# Substitutions in a helical minibinder against a bacterial methyl-accepting chemotaxis protein

The starting design is a 75-residue minibinder whose two helices lie lengthwise against a helical stretch of its target, a bacterial methyl-accepting chemotaxis protein. All structures and outcomes described here are computed predictions, and none has been measured.

Target sequence: MEEQGITTSEVSRNVQEAAAGTQEVSSNIAGVTQASQEAGAASGQVTSAAGELSYQAEMLKAEVGKFLERVRAA

Starting design: SSEDIKKLIGKTKKTIKAVEKLRAELKELEDKEKAAGNDEIAQAVKDIIKLVDRVIESLENLIKLLEKMLAEANS

Here is the predicted structure of the unmutated complex.
Amino acid sequence: MEEQGITTSEVSRNVQEAAAGTQEVSSNIAGVTQASQEAGAASGQVTSAAGELSYQAEMLKAEVGKFLERVRAA
Amino acid sequence: SSEDIKKLIGKTKKTIKAVEKLRAELKELEDKEKAAGNDEIAQAVKDIIKLVDRVIESLENLIKLLEKMLAEANS
Repeated sequence: MEEQGITTSEVSRNVQEAAAGTQEVSSNIAGVTQASQEAGAASGQVTSAAGELSYQAEMLKAEVGKFLERVRAA
Repeated sequence: SSEDIKKLIGKTKKTIKAVEKLRAELKELEDKEKAAGNDEIAQAVKDIIKLVDRVIESLENLIKLLEKMLAEANS
């Protein structure tokens, strides 16, 4: 059994779990920030932080995908 | 390559920083909503923090795996 193959599978799984979790977090934030914006201004900071997370998670997923493609081609 | 792995580690750390900032802002929101008497909203925020912690766990696992791959690439 090749340790590289197991590690790349775990890398793929963890980035997919992080991306999926990020989508779930973003979806739940939309409901909460709507209610919170009616009650106060702090929801804007949450919305901005969620946007930054979504962007970084998207970029990370893309870069891991490119890396895994190169590993498989080798 | 070890440079590709180093790049991924850097990107992952940047993502962790973004998640930790979100967690901090969510905690502040939870505290403010609780202080305002909005217990249902505060609980919903607390539940989101639990999901954020799962994202952090996955990203921390990813860093450990990438660091292992980097060590093997450099040996």

The binder's first helix runs from target Phe67, past target Leu60, Leu53 and Val46, to target Ser36. It presents Leu8, Leu22, Leu26 and Leu29 to this largely nonpolar track, while Asp4 and Lys7 form salt bridges with target Arg70 and Glu63. The second helix travels back, placing Ile48 on target Ile29 and Val32, Leu59 on target Ala18, and Met69 on target Thr7 and Phe67.

Each mutant is compared with its parent, the best design up to that point. Target residues are always labelled as such, and all others belong to the binder.

## Glu33 to Tyr

Changing Glu33 to Tyr is expected to hurt. In the parent, this first-helix glutamate hydrogen bonds to target Ser36. The mutant cannot be placed reliably on the target, so its contacts are unknown, though a bulky ring may be a poor replacement beside that small polar partner. Glu33 stays.

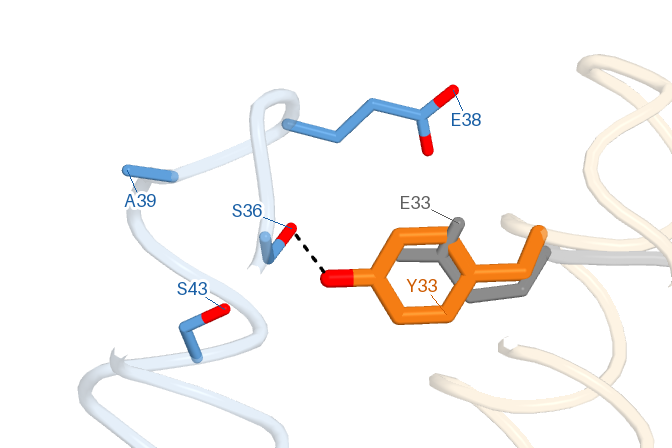
Glu33 to Tyr, with the old side chain in gray, the new one in orange, and target Ser36, Glu38, Ala39 and Ser43 in blue. Here and below, any dashes link polar atoms that lie close in one sampled model; the text follows the consensus of the predictions, so the two can differ.

## Ala18 to Met and Ser58 to Thr

Ala18 to Met together with Ser58 to Thr gives a predicted loss. The binder's Ala18 rests against target Glu52 and Leu53, and Ser58, on the second helix, meets target Ala18. Both replacements add bulk, so crowding is plausible, but the modelled complex is too uncertain to show it and neither can be singled out. The parent is retained.

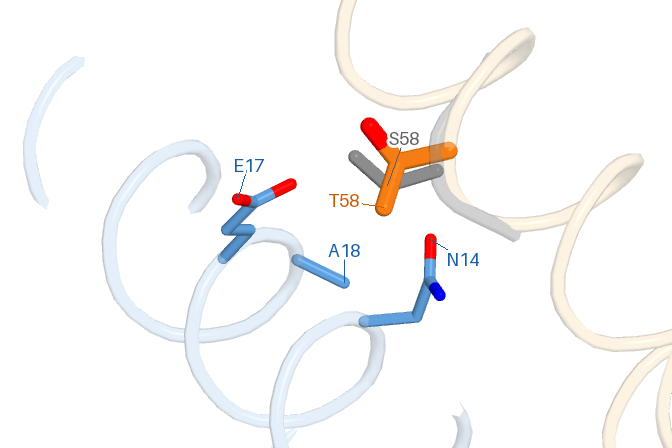
Ser58 to Thr beside target Asn14, Glu17 and Ala18.

## Leu51 to Glu

With Leu51 to Glu, predicted binding is improved. The leucine, on the second helix, lies against target Glu24, a nonpolar group beside a charged one. Glutamate instead hydrogen bonds to target Asn28, and Val55 picks up target Ala18. A polar side chain seems to suit this spot, even at the price of bringing a negative charge near target Glu24. This mutant becomes the parent.

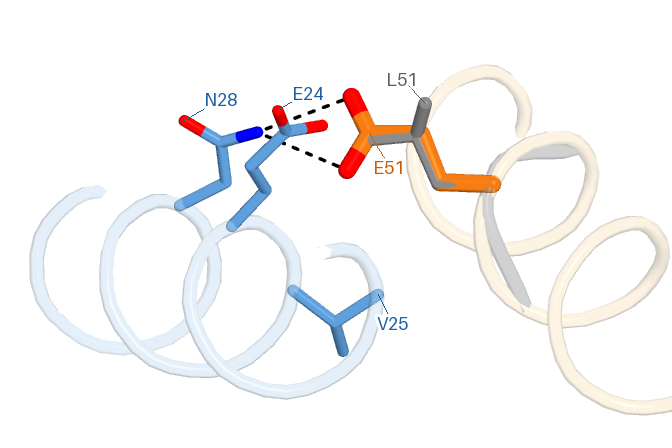
Leu51 to Glu near target Glu24, Val25 and Asn28.

## Lys11 to Leu and Leu65 to Ala

The mutant combining Lys11 to Leu and Leu65 to Ala is predicted to bind more tightly. In the current parent, Lys11 hydrogen bonds to target Gln56 and lies along target Met59 and Leu60, whereas leucine leans on target Glu63. Ala65 keeps little of the old leucine's contact with target Thr7, Glu10 and Val11.

Elsewhere, Lys7 and Lys21 gain salt bridges to target Glu63 and Glu52, and Ser58 meets target Glu17. The benefit may come from the helices settling differently, though it cannot be assigned to either substitution. Both are carried forward.

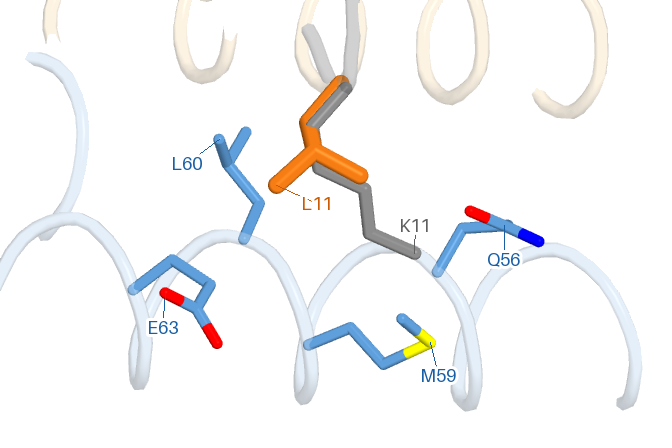
Lys11 to Leu with target Gln56, Met59, Leu60 and Glu63.

## Leu29 to Tyr

Leu29 to Tyr leaves predicted binding essentially unchanged. Leucine touches target Ala42 and Val46, while tyrosine keeps the latter and reaches target Val32 and Ser43. Ile41 also shifts from target Ala35 to target Ser36. There appears to be room for a ring, but it merely trades one set of contacts for another, and leucine is kept.

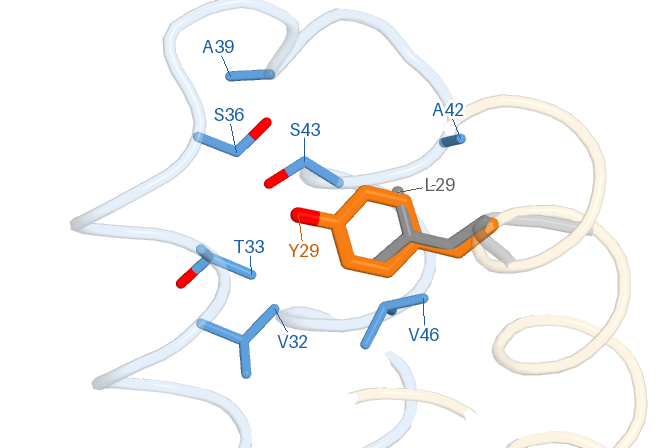
Leu29 to Tyr among target Val32, Ala42, Ser43 and Val46.

## Val19 to Ala

Trimming Val19 to Ala is expected to help. Either side chain contacts target Leu53. With alanine, the binder's Ala18 gains target Glu52 and Val55 regains target Ala18, although Ser58 loses its packing against target Glu17. Alanine favors a helix more than the beta-branched valine does, and its smaller size may let the binder sit closer. Ala19 joins the parent.

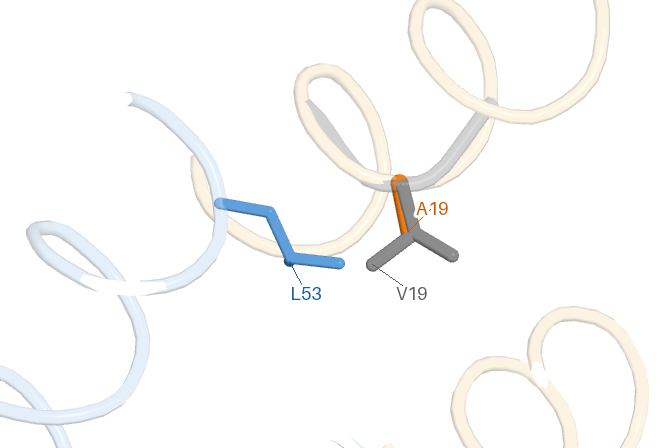
Val19 to Ala next to target Leu53.

## Glu25 to Asp

Shortening Glu25 to Asp makes no real difference to predicted binding. Both acids lie against target Gln45 and Val46, which suggests that the extra methylene contributes little. The parent keeps glutamate.

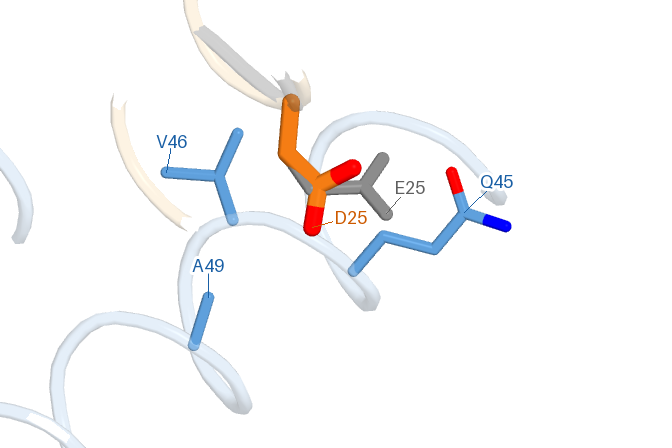
Glu25 to Asp alongside target Gln45, Val46 and Ala49.

## Leu8 to Phe, Leu26 to Gly and Ile41 to Tyr

Combining Leu8 to Phe, Leu26 to Gly and Ile41 to Tyr brings a large predicted loss. In the parent, Leu8 nestles among target Glu63, Val64 and Phe67, Leu26 covers target Ile29 and Val46, and Ile41 touches target Ala35. No dependable binding arrangement emerges for the mutant. Glycine removes a nonpolar side chain and tends to loosen helices, and either ring could crowd its site, so any of the three may be responsible. None is kept.

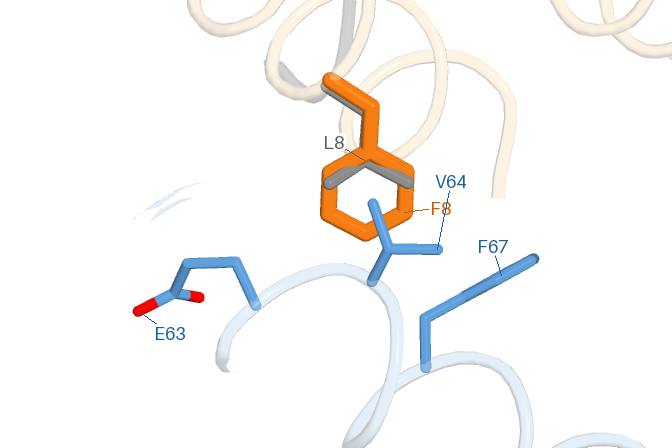
Leu8 to Phe with target Glu63, Val64 and Phe67.

## Glu51 to Lys

Reversing a charge with Glu51 to Lys leaves predicted binding about level. The hydrogen bond to target Asn28 gives way to packing and a salt bridge with target Glu24. Since either charge serves, the earlier gain over leucine probably reflects a general preference for a polar residue here. Glu51 remains.

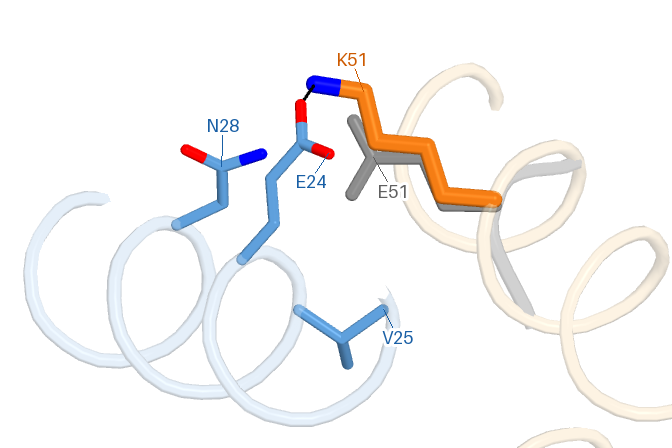
Glu51 to Lys near target Glu24, Val25 and Asn28.

## Thr12 to Arg

With Thr12 to Arg, the design is predicted to bind far more weakly. Arginine contacts target Leu60 just as threonine does, but Lys7 loses its salt bridge to target Glu63, Lys14 leaves target Gln56, and Ser58 loses a hydrogen bond to target Glu17. New packing, including Thr15 on target Leu60 and Leu22 on target Leu53, does not compensate. A long, charged side chain facing a leucine probably disturbs the seating of both helices. Thr12 stays.

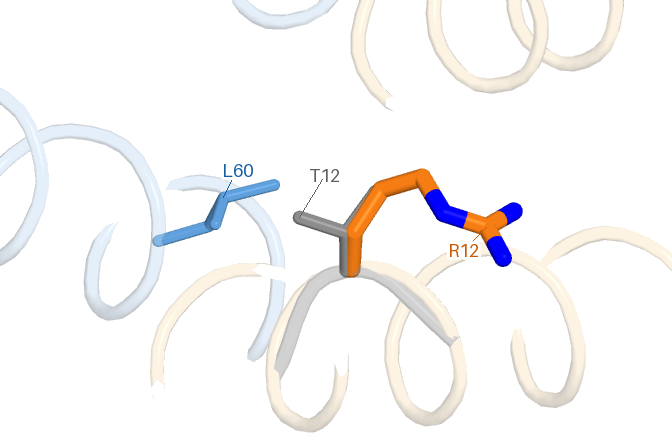
Thr12 to Arg opposite target Leu60.

## Glu33 to Gly and Leu59 to Lys

Pairing Glu33 to Gly with Leu59 to Lys is expected to hurt badly. Glycine cannot make the glutamate's side-chain hydrogen bond to target Ser36, and lysine puts a charge where leucine covers target Ala18. Burying that charge could be costly, as could glycine's flexibility, but the mutant has no trustworthy position on the target and the two effects cannot be separated. Both substitutions are dropped.

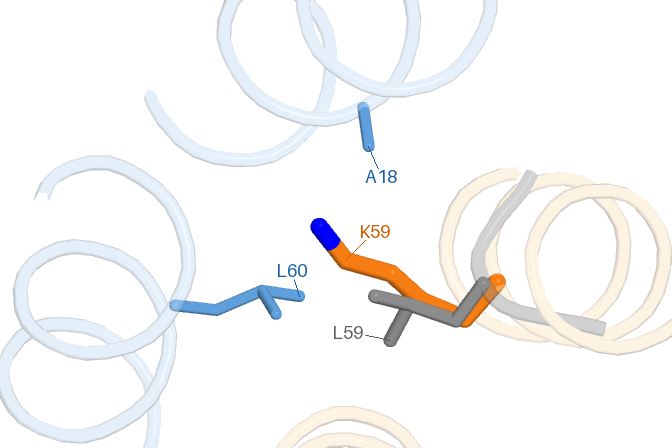
Leu59 to Lys with target Ala18 and Leu60.

## Asp4 to Glu, Thr12 to Ile and Val45 to Ile

When Asp4 to Glu, Thr12 to Ile and Val45 to Ile are made together, predicted binding is reduced. The local contacts do not explain it: Glu4 retains target Phe67 and Arg70, Ile12 retains target Leu60, and Ile45 packs against target Val32, which valine only grazes. Farther away, however, Val55 loses target Ala18, Leu62 loses target Leu60, and the hydrogen bond from Ser58 to target Glu17 disappears. Added bulk may be nudging the second helix aside. The parent stands.

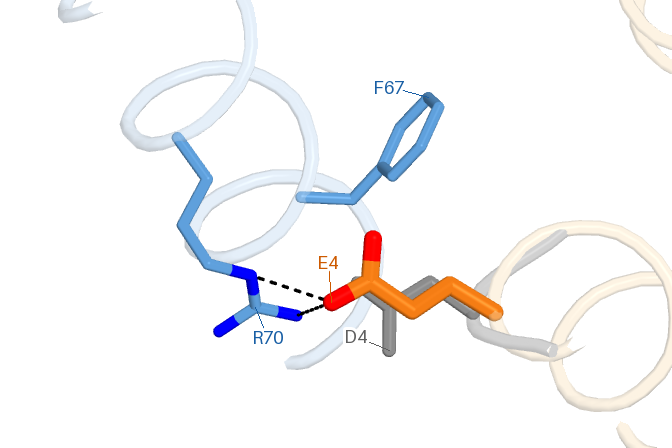
Asp4 to Glu, from the triple mutant, beside target Phe67 and Arg70.

## Asp4 to Glu alone

On its own, Asp4 to Glu is predicted to be neutral. Either acid lies against target Phe67 and forms a salt bridge with target Arg70. The preceding loss therefore probably involves Ile12, Ile45 or the combination. Asp4 is retained.

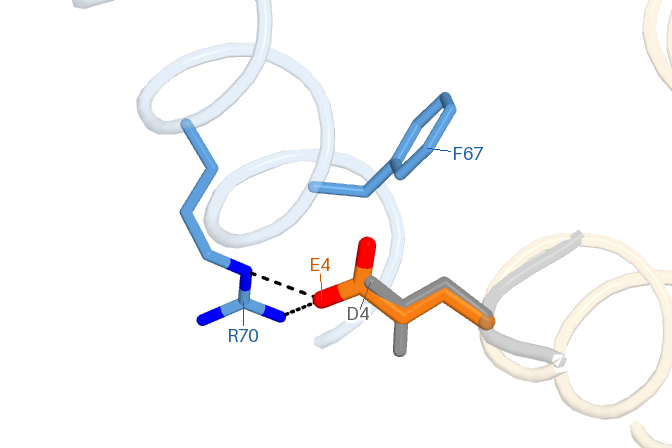
Asp4 to Glu as a single substitution, with target Phe67 and Arg70.

## Ile41 to Val, Val52 to Leu and Leu62 to Ala

Ile41 to Val, Val52 to Leu and Leu62 to Ala, all on the second helix, together yield a predicted gain. In the parent, Ile41 contacts target Ala35, Val52 contacts target Val25, and Leu62 contacts target Val11, Val15 and Leu60. All three replacements only skim the target.

The new contacts appear elsewhere: Thr15 with target Ala57, Leu22 with target Val46, and Ser58 with target Asn14. Lighter contact at the substituted positions may let the rest of the interface fit better, though the share of each is unknown. All three pass into the parent.

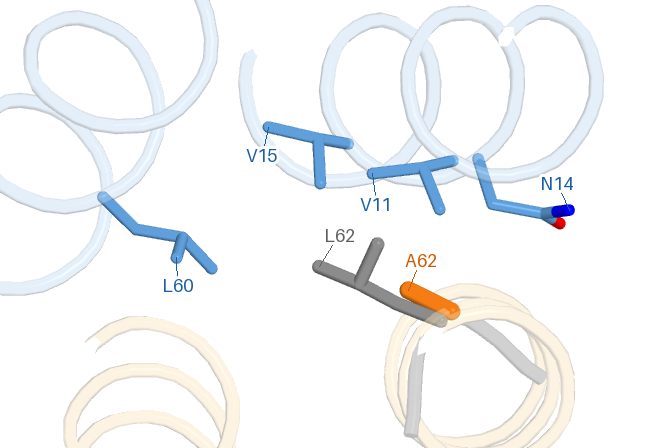
Leu62 to Ala among target Val11, Asn14, Val15 and Leu60.

## Glu25 to Gln and Val55 to Phe

After Glu25 to Gln and Val55 to Phe, predicted binding is sharply reduced. Glutamine keeps target Val46 but loses target Gln45. Val55 sits over target Ala18 and Gly21, whereas phenylalanine leaves the glycine and reaches across to target Leu53. Meanwhile Lys14, Thr15 and Leu22 lose target Gln56, Ala57 and Val46, respectively. The ring may wedge the first helix away, although a contribution from Gln25 cannot be excluded. Neither is adopted.

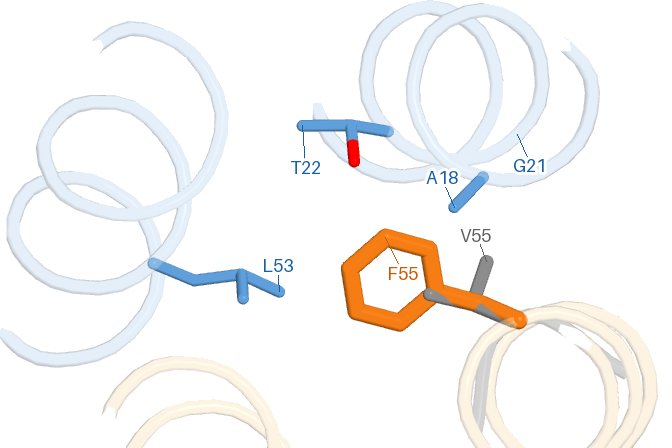
Val55 to Phe with target Ala18, Gly21, Thr22 and Leu53.

## Lys14 to Ser, Ile48 to Leu and Glu51 to Val

The mutant carrying Lys14 to Ser, Ile48 to Leu and Glu51 to Val is predicted to bind more weakly. Serine scarcely reaches target Gln56, on which lysine rests. Ile48 spans target Asn28, Ile29 and Val32, but leucine holds only the asparagine. Val51 exchanges the hydrogen bond to target Asn28 for packing against target Gly21, Glu24 and Val25. Thr15 and Leu26 also lose target Ala57 and Ile29. Each substitution gives something up, so the cost may be shared, and the parent is kept.

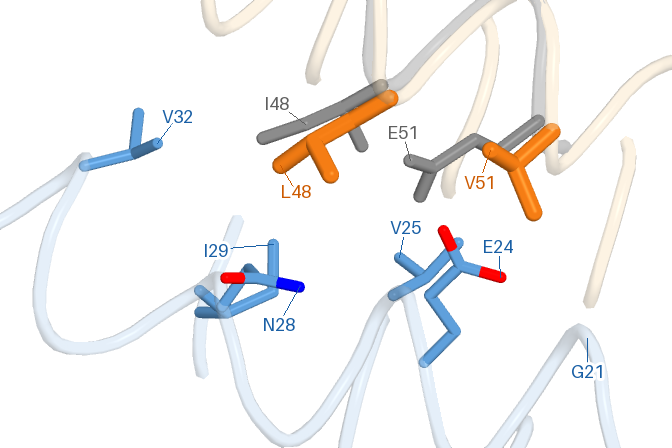
Ile48 to Leu and Glu51 to Val facing target Glu24, Val25, Asn28, Ile29 and Val32.

## Ser1 to Leu

Ser1 to Leu, at the binder's amino terminus, is a predicted loss. Serine has no consistent partner, while leucine reaches target Phe67, and Thr15 loses target Ala57. These contacts offer no clear explanation, though serine often caps the start of a helix, which a leucine side chain cannot do. Ser1 stays.

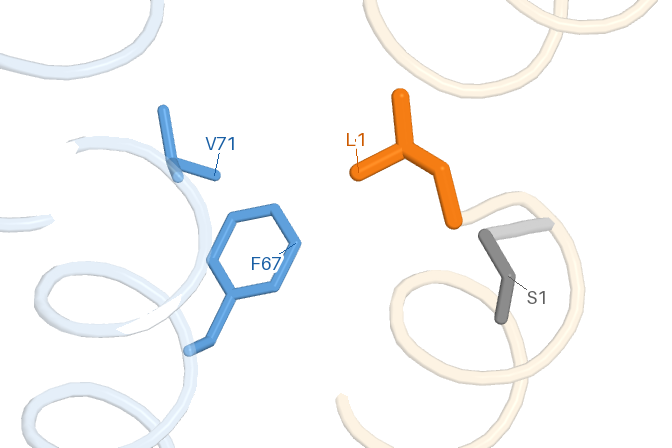
Ser1 to Leu near target Phe67 and Val71.

## The final design

The best design of the series carries Lys11 to Leu, Val19 to Ala, Ile41 to Val, Leu51 to Glu, Val52 to Leu, Leu62 to Ala and Leu65 to Ala. It is predicted to bind far more tightly than the starting design, and its interface is modelled with confidence.

Final sequence: SSEDIKKLIGLTKKTIKAAEKLRAELKELEDKEKAAGNDEVAQAVKDIIKELDRVIESLENAIKALEKMLAEANS

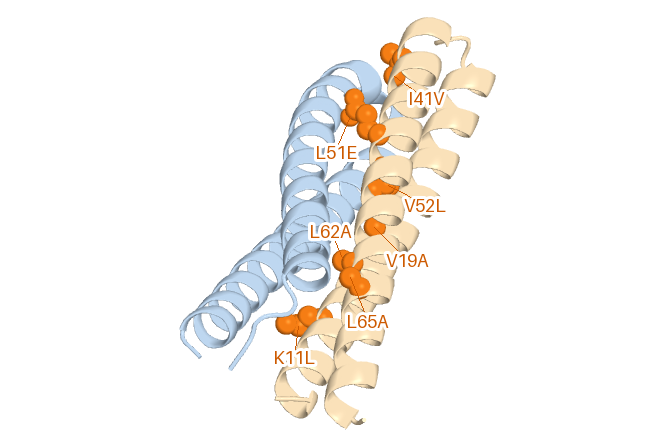
The whole final complex, with the target in pale blue, the binder in pale orange, and side chains that differ from the start as orange spheres.

## What this target wants from a binder

The predictions favor a long nonpolar face of modestly sized side chains. On the first helix, Ile5 and Leu8 cover target Phe67, Ala18 and Ala19 meet target Leu53, and Leu22, Leu26 and Leu29 gather around target Val46. On the second, Ile48 covers target Ile29 and Val32, Val55 and Leu59 lie over target Ala18, and Met69 reaches target Thr7, Thr8 and Phe67.

Polar partners complete the modelled interface: an acid at position 4 for target Arg70, lysine at 7 for target Glu63, and serine at 58 for target Glu17. Glutamate is preferred to tyrosine at 33, and position 51 favors a polar side chain of either charge. Aspartate at 25 and tyrosine at 29 are tolerated without benefit.

Small residues often fare well, with alanine favored at 19 and, within combined substitutions, at 62 and 65. The predictions argue against arginine at 12 and leucine at 1. Less certainly, because they come with other substitutions, they also argue against an aromatic ring at 8, 41 or 55, extra bulk at 18 or 58, a charge at 59, and glycine within the first helix.